The binder covered a surface of the target made of several strands and the loops around them, where aromatic and other nonpolar side chains lay beside a number of acidic ones. The target was a bacterial (S)-ureidoglycine aminohydrolase cupin domain-containing protein, possibly represented here by a single domain, and the binder was a helical miniprotein of 66 residues. Every structure and every conclusion about binding described here came from computation, not from measurement.

Target sequence: MGAGLMEASRAGRPAELPSMPLPEEEILEGVPDARCLFTAESADEGASAGFWSCDVGRYEFYFGYDEFVYLVEGELTVTEGERTFEMRPGDTAHFPQGCTTIWHVTKKMTKYFVARAPYDEE

Starting binder sequence: GLPPMALVMMFSGETKRMMEAEGATEKEIKSMQNQFFLKLKEQGVDTEEKAQALLDRMVEEFRKAR

This is the structural model for those sequences.
Amino acid sequence: MGAGLMEASRAGRPAELPSMPLPEEEILEGVPDARCLFTAESADEGASAGFWSCDVGRYEFYFGYDEFVYLVEGELTVTEGERTFEMRPGDTAHFPQGCTTIWHVTKKMTKYFVARAPYDEE
Amino acid sequence: GLPPMALVMMFSGETKRMMEAEGATEKEIKSMQNQFFLKLKEQGVDTEEKAQALLDRMVEEFRKAR
């Protein structure tokens, strides 16, 4: 993976994403067939971007890092505590480090994400 | 090997729940997450096996310090 892989994601999302299974204890309903491909990483490894996909179901997802999301396809709701919001293609969201969410995927989804690694300069 | 960001995702809801069972505050859990990422980088950890071992040791040390 060298200097020549710059901006590959401008050609579109990858046709196929590698499997990246969710921990079984976080699967509430369904078979996630979760997949993830990191397509870029900052030089200091403090930020990474890529695509993540998941099938219909309900899943717990704890964010141990900040994540910014653009929904490419699918339909889902995300619940944090008593708050629930919907996402459809074109929607964006930000999940701050530390939030615990429940994802109810109602149509197979794909998101583009940028994740910012946990960081503490103190 | 796997990048630190992929490995830091191993700090899951299960890890959070285990720490909460030991009385961890939200601050302590976030601190553990931050330290896990930093140690992954500092120690050049690039496999799930080594990352899990590191995480297990960090949680155990937290438990003993309680």

In the starting model, the binder's first helix laid M5, A6 and M9 against the target's F38, while its second helix brought Q33, N34 and F37 up to the target's Q97 and the loop around P118. Each trial made a replacement in the parent, meaning the best design up to that point, and was judged against it.

The first trial made the replacement K30R in the binder's second helix, where the lysine had rested against the target's Q97. The replacement improved predicted affinity, and the variant became the parent. Arginine hydrogen-bonded to the target's Q97 and to the backbone of Q97 and Y119, and it formed a salt bridge with E121. Its broad guanidinium group probably reached polar partners that the lysine had left unused.

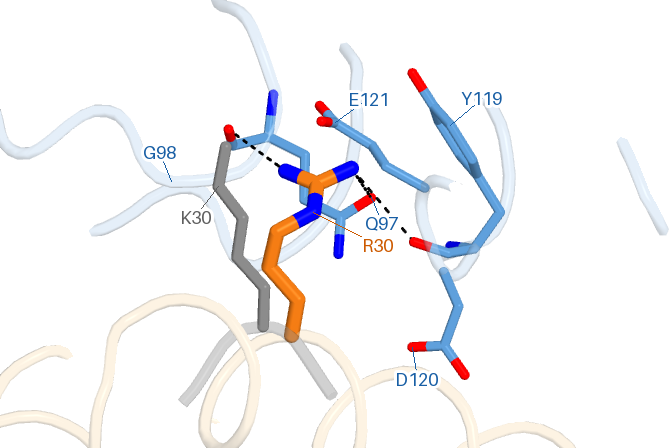
K30R is shown near the target's Q97, Y119 and E121, with the old side chain in gray, the new one in orange and target residues in blue. These views use one predicted model apiece and draw its polar contacts as dashes; the text counts only contacts that most of the models share.

Next came R17S, at a first-helix arginine that had formed a salt bridge with the target's E60. With serine present, the binder's modelled hold stayed about the same, and the parent was kept. Serine made no steady contact, and the binder's N34 lost a hydrogen bond to the target's D120. The salt bridge apparently contributed little, as is common for ion pairs exposed to water.

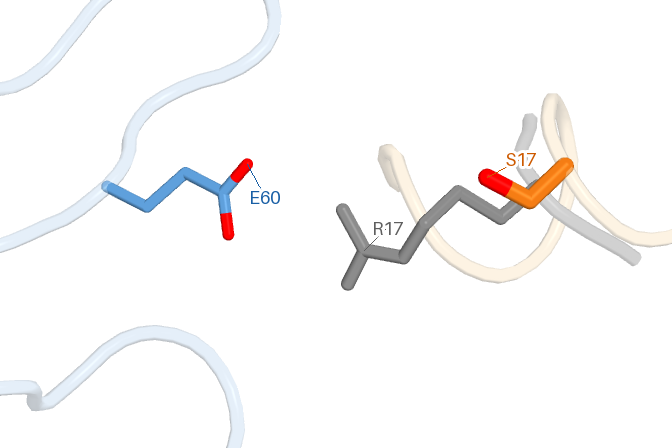
R17S is shown with the target's E60.

R17M exchanged the same arginine, the partner of the target's E60, for a long nonpolar side chain. Variant and parent were predicted to bind about equally, so the parent stood. Methionine found no lasting partner either, while the binder's N34 traded its hydrogen bond to the target's D120 for one to the backbone of P118. Position 17 seemed to need neither charge nor bulk.

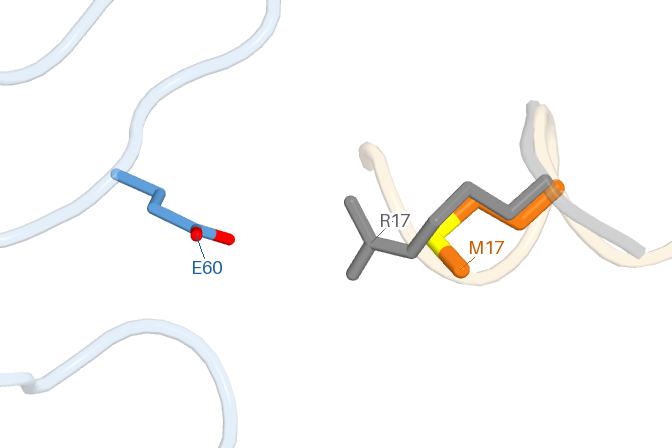
R17M is shown with the target's E60.

E48Q altered a glutamate in the binder's third helix that had no steady contact with the target. It left computed affinity essentially as it was and was not adopted. Glutamine hydrogen-bonded to the backbone of the target's P21, and contacts shifted elsewhere: the binder's K41 gained a salt bridge with the target's E45, for example, while its M9 lost touch with the target's F38. Gains and losses may have cancelled.

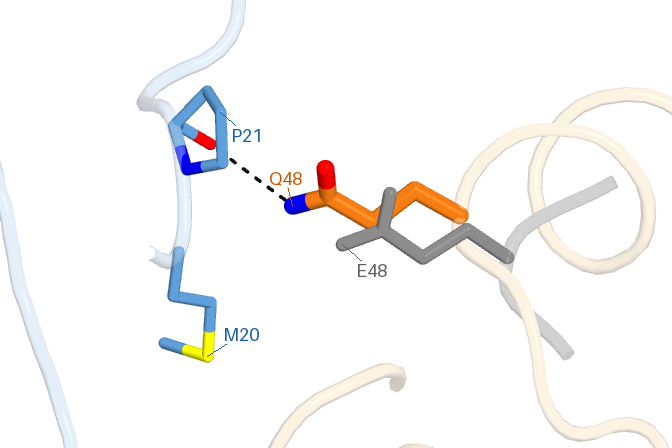
E48Q is shown with the target's M20 and P21.

V8K placed a lysine in the first helix, where valine had packed against the target's P118. The binder's hold was predicted to loosen, and valine was retained. The variant could not be placed on the target with confidence, so its contacts could not be read. A long, charged side chain plausibly suited this nonpolar spot poorly, since burying a charge without a partner is costly.

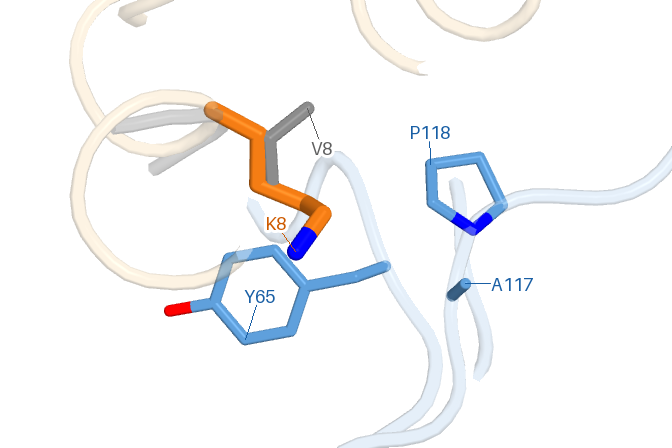
V8K is shown with the target's Y65, A117 and P118.

K41H changed a second-helix lysine that had lain against the target's E45 and hydrogen-bonded to the backbone of D44. The variant was computed to bind more weakly than the parent and was set aside. Histidine stayed against the target's E45 and formed a hydrogen bond with it in place of the one to D44. That exchange alone did not explain the decline.

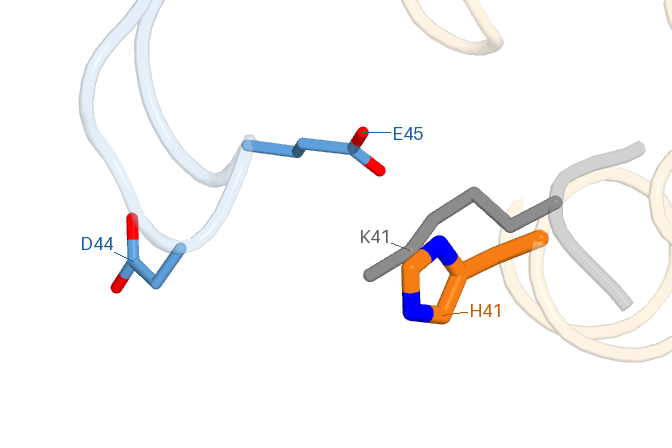
K41H is shown with the target's D44 and E45.

In K27R, the residue replaced was a second-helix lysine that had only grazed the target's E122. Predicted affinity was about unchanged, and the parent remained. Arginine brushed the target's E121 and E122 without settling on either, and the bond between the binder's N34 and the target's D120 lapsed. One basic side chain appeared to serve as well as the other beside this acidic tail.

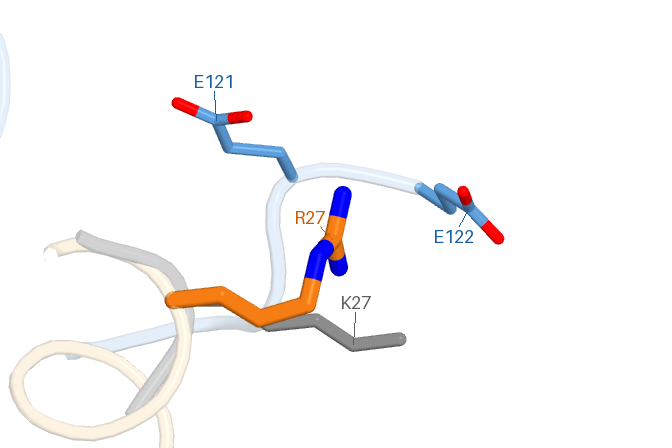
K27R is shown with the target's E121 and E122.

N34L replaced that second-helix asparagine, which in the parent had touched the target's Y119 and D120 and hydrogen-bonded to the latter. With leucine in place, the modelled hold tightened, and this variant became the parent. Leucine packed against the target's D120 without the hydrogen bond, and the binder's Q33 stopped packing on the target's Y62. The contacts offered no clear explanation, although leucine favors a helix more than asparagine does and is easier to remove from water.

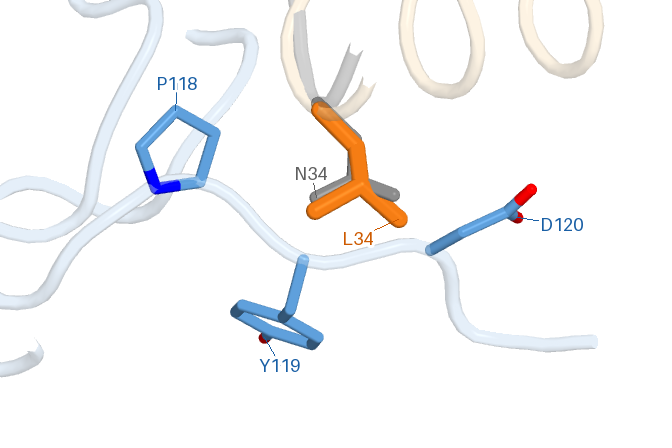
N34L is shown with the target's P118, Y119 and D120.

K27I put a branched, nonpolar residue in place of the binder lysine that skimmed the target's E122. This variant was expected to bind more weakly than its parent, and it was dropped. Isoleucine had no steady contact with the target. Since arginine had been tolerated here, a positive charge may have helped through loose attraction to the target's acidic tail, even without a fixed salt bridge.

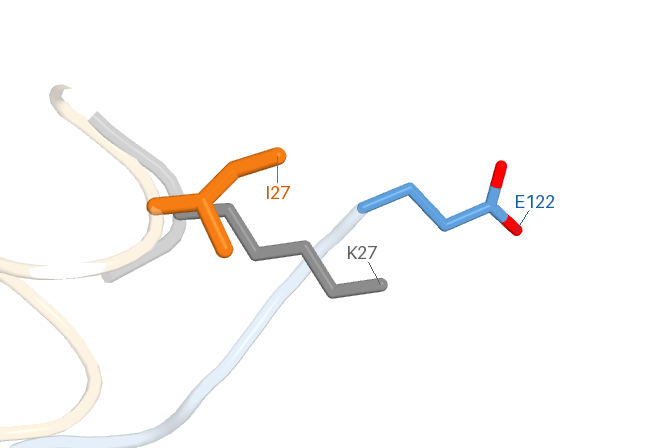
K27I is shown with the target's E122.

Q33M changed a second-helix glutamine that had hydrogen-bonded to the target's Y62 and Q97 and packed against G64 and P118. The replacement improved predicted affinity by a large margin and was carried into the new parent. Methionine gave up the hydrogen bonds but kept the packing. The first helix also adjusted: the binder's V8 met the target's Y65, and its M9 and M10 met the target's M20. Meanwhile the binder's F11 left the target's Y62, and its E14 moved away from the like-charged E25 of the target. A flexible, nonpolar side chain probably suited the space by the target's glycine and proline better than an amide, letting both helices settle.

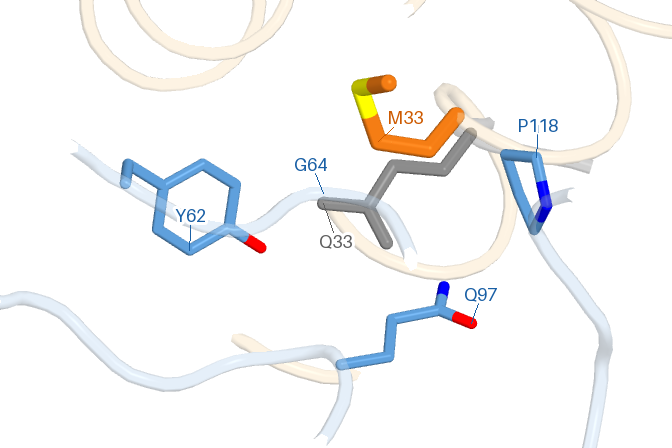
Q33M is shown with the target's Y62, G64, Q97 and P118.

K16F introduced an aromatic ring into the first helix, where lysine had leaned on the target's Y62. The binder's computed hold remained much the same, and lysine was kept. Phenylalanine touched the target's T100 as well as Y62, but the added contact may have been too exposed to matter.

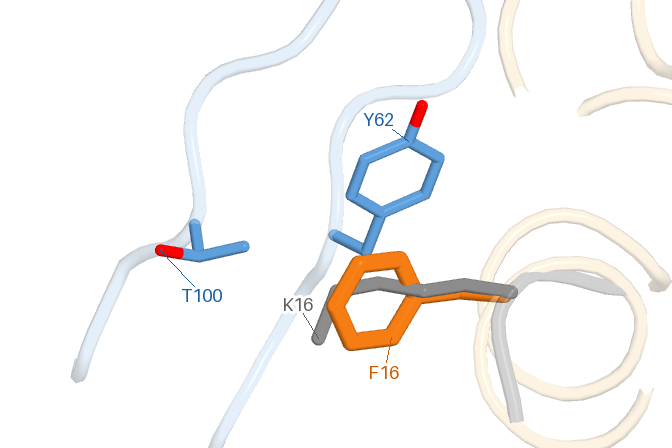
K16F is shown with the target's Y62 and T100.

A6I enlarged a first-helix alanine that had sat against the target's F38. The two designs were predicted to bind alike, and the parent stayed. Isoleucine reached the target's M20 as well as F38, and the binder's P3 touched the target's E41. However, the binder's M9 lost the target's M20, and its R30 no longer packed on the target's E121. The extra bulk seemed mainly to redistribute the packing.

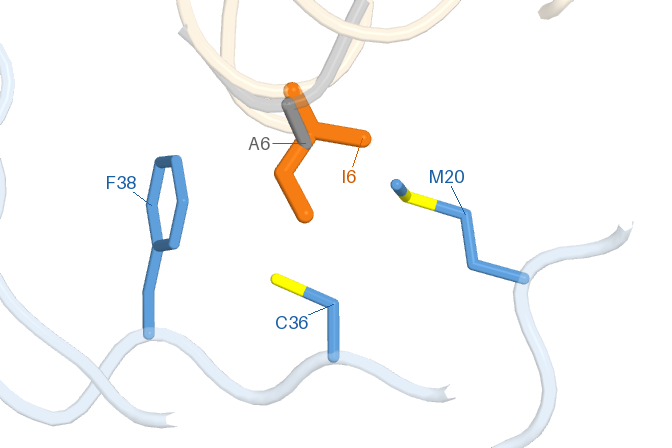
A6I is shown with the target's M20, C36 and F38.

S31R lengthened a second-helix serine that had made only glancing contact with the target's D120. It left modelled affinity roughly where it had been and was not kept. Arginine did form a salt bridge with that aspartate, but the attraction was perhaps offset by the cost of pulling both charges from water and fixing a flexible side chain.

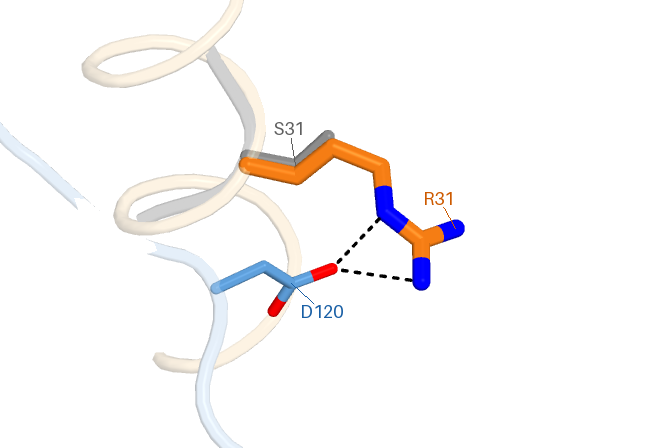
S31R is shown with the target's D120.

R30Q removed the binder arginine that had hydrogen-bonded to the target's Q97 and Y119 and paired with E121. With glutamine there, the hold was predicted to stay about level, so the parent was unchanged. Glutamine only brushed the target's Y62, Q97, G98 and E121. The binder's E26 gained packing and a hydrogen bond with the target's Y62, while its E14 again approached the target's E25. The new contact with Y62 may have compensated, or arginine may have mattered less once M33 and L34 were present.

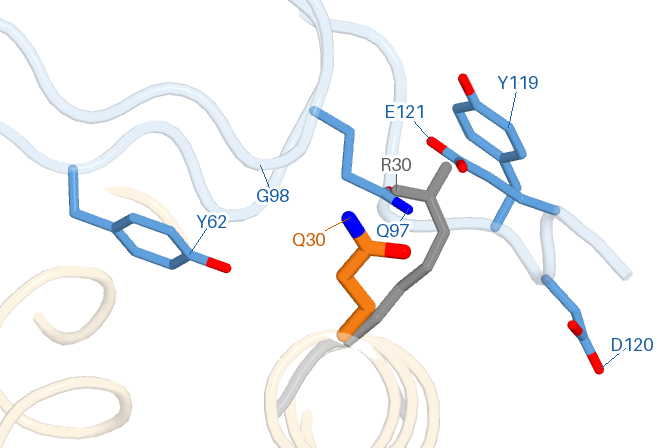
R30Q is shown with the target's Y62, Q97, G98, Y119, D120 and E121.

K41R returned to the binder's lysine 41, which in this parent simply packed against the target's E45. The variant and the parent were computed to bind comparably, and the parent was retained. Arginine kept that packing and hydrogen-bonded to the backbone of the target's D44, and the binder's F37 also reached E45. These additions apparently counted for little.

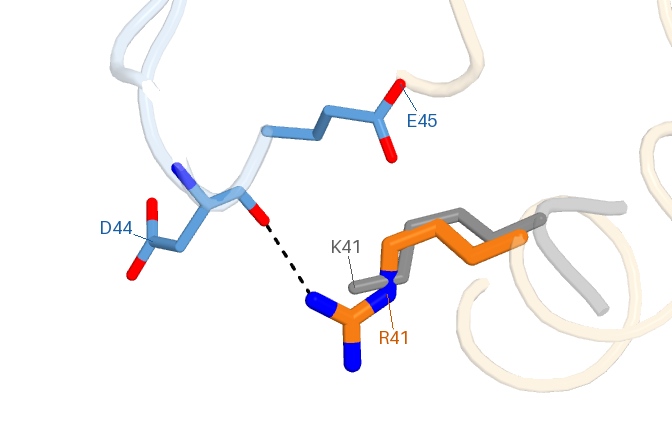
K41R is shown with the target's D44 and E45.

K41N put a short, neutral amide in place of the same lysine beside the target's E45. Predicted affinity was again about the same, and the replacement was not adopted. Asparagine scarcely reached the glutamate, which suggested that neither a positive charge nor close contact was required here. The earlier loss with histidine may therefore have reflected its ring shape or the different parent.

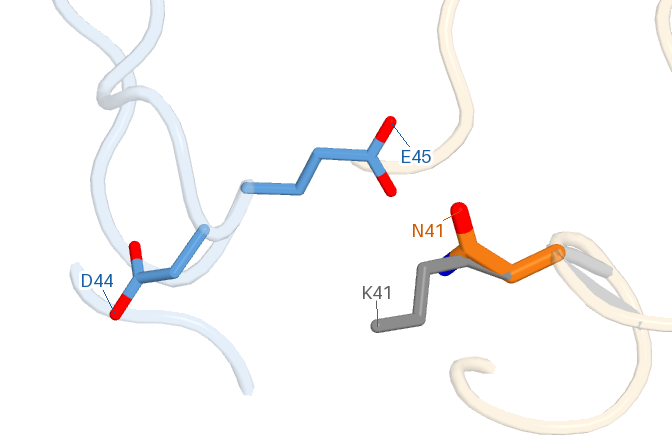
K41N is shown with the target's D44 and E45.

K16E reversed the charge of the first-helix lysine lying on the target's Y62. With glutamate present, the binder was expected to hold about as firmly as before, and the parent stood. Glutamate still packed on the tyrosine, though the binder's M9 lost contact with the target's M20. Because lysine, phenylalanine and glutamate all fared alike, position 16 probably needed little more than some carbon to rest against the ring.

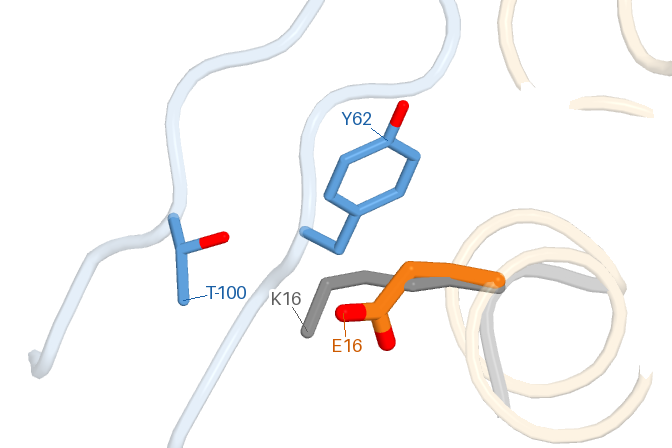
K16E is shown with the target's Y62 and T100.

The best design overall was K30R/Q33M/N34L. It was predicted to bind far better than the starting design, and its interface was modelled with confidence.

Final binder sequence: GLPPMALVMMFSGETKRMMEAEGATEKEIRSMMLQFFLKLKEQGVDTEEKAQALLDRMVEEFRKAR

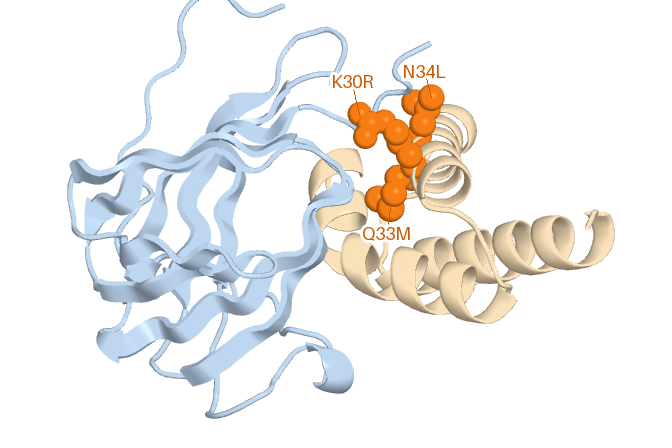
The whole final complex is shown with the target in pale blue, the binder in pale orange and the side chains that differ from the start as orange spheres.

Taken together, the predictions favored a nonpolar center. From the binder's first helix, M5, A6, V8, M9 and M10 covered the target patch that included M20, F38 and Y65, and S12 hydrogen-bonded to the backbone of the target's Y62 and G64. From the second helix, M33, L34 and F37 gathered around the target's P118. Several of these positions were never varied, so their importance was inferred from contacts alone. The clearest preferences were for methionine over glutamine at binder position 33 and leucine over asparagine at 34, even at the expense of hydrogen bonds.

Around the edge, the predictions favored a basic residue at binder position 27, near the target's acidic tail, and arginine over lysine at 30, although glutamine served about as well in the later parent. Binder positions 6, 16, 17, 31 and 48 tolerated the replacements tried, and extra salt bridges or hydrogen bonds there brought no predicted gain. The choices to avoid were lysine at position 8 in the nonpolar center, isoleucine at 27, and histidine at 41, where lysine, arginine and asparagine were all acceptable.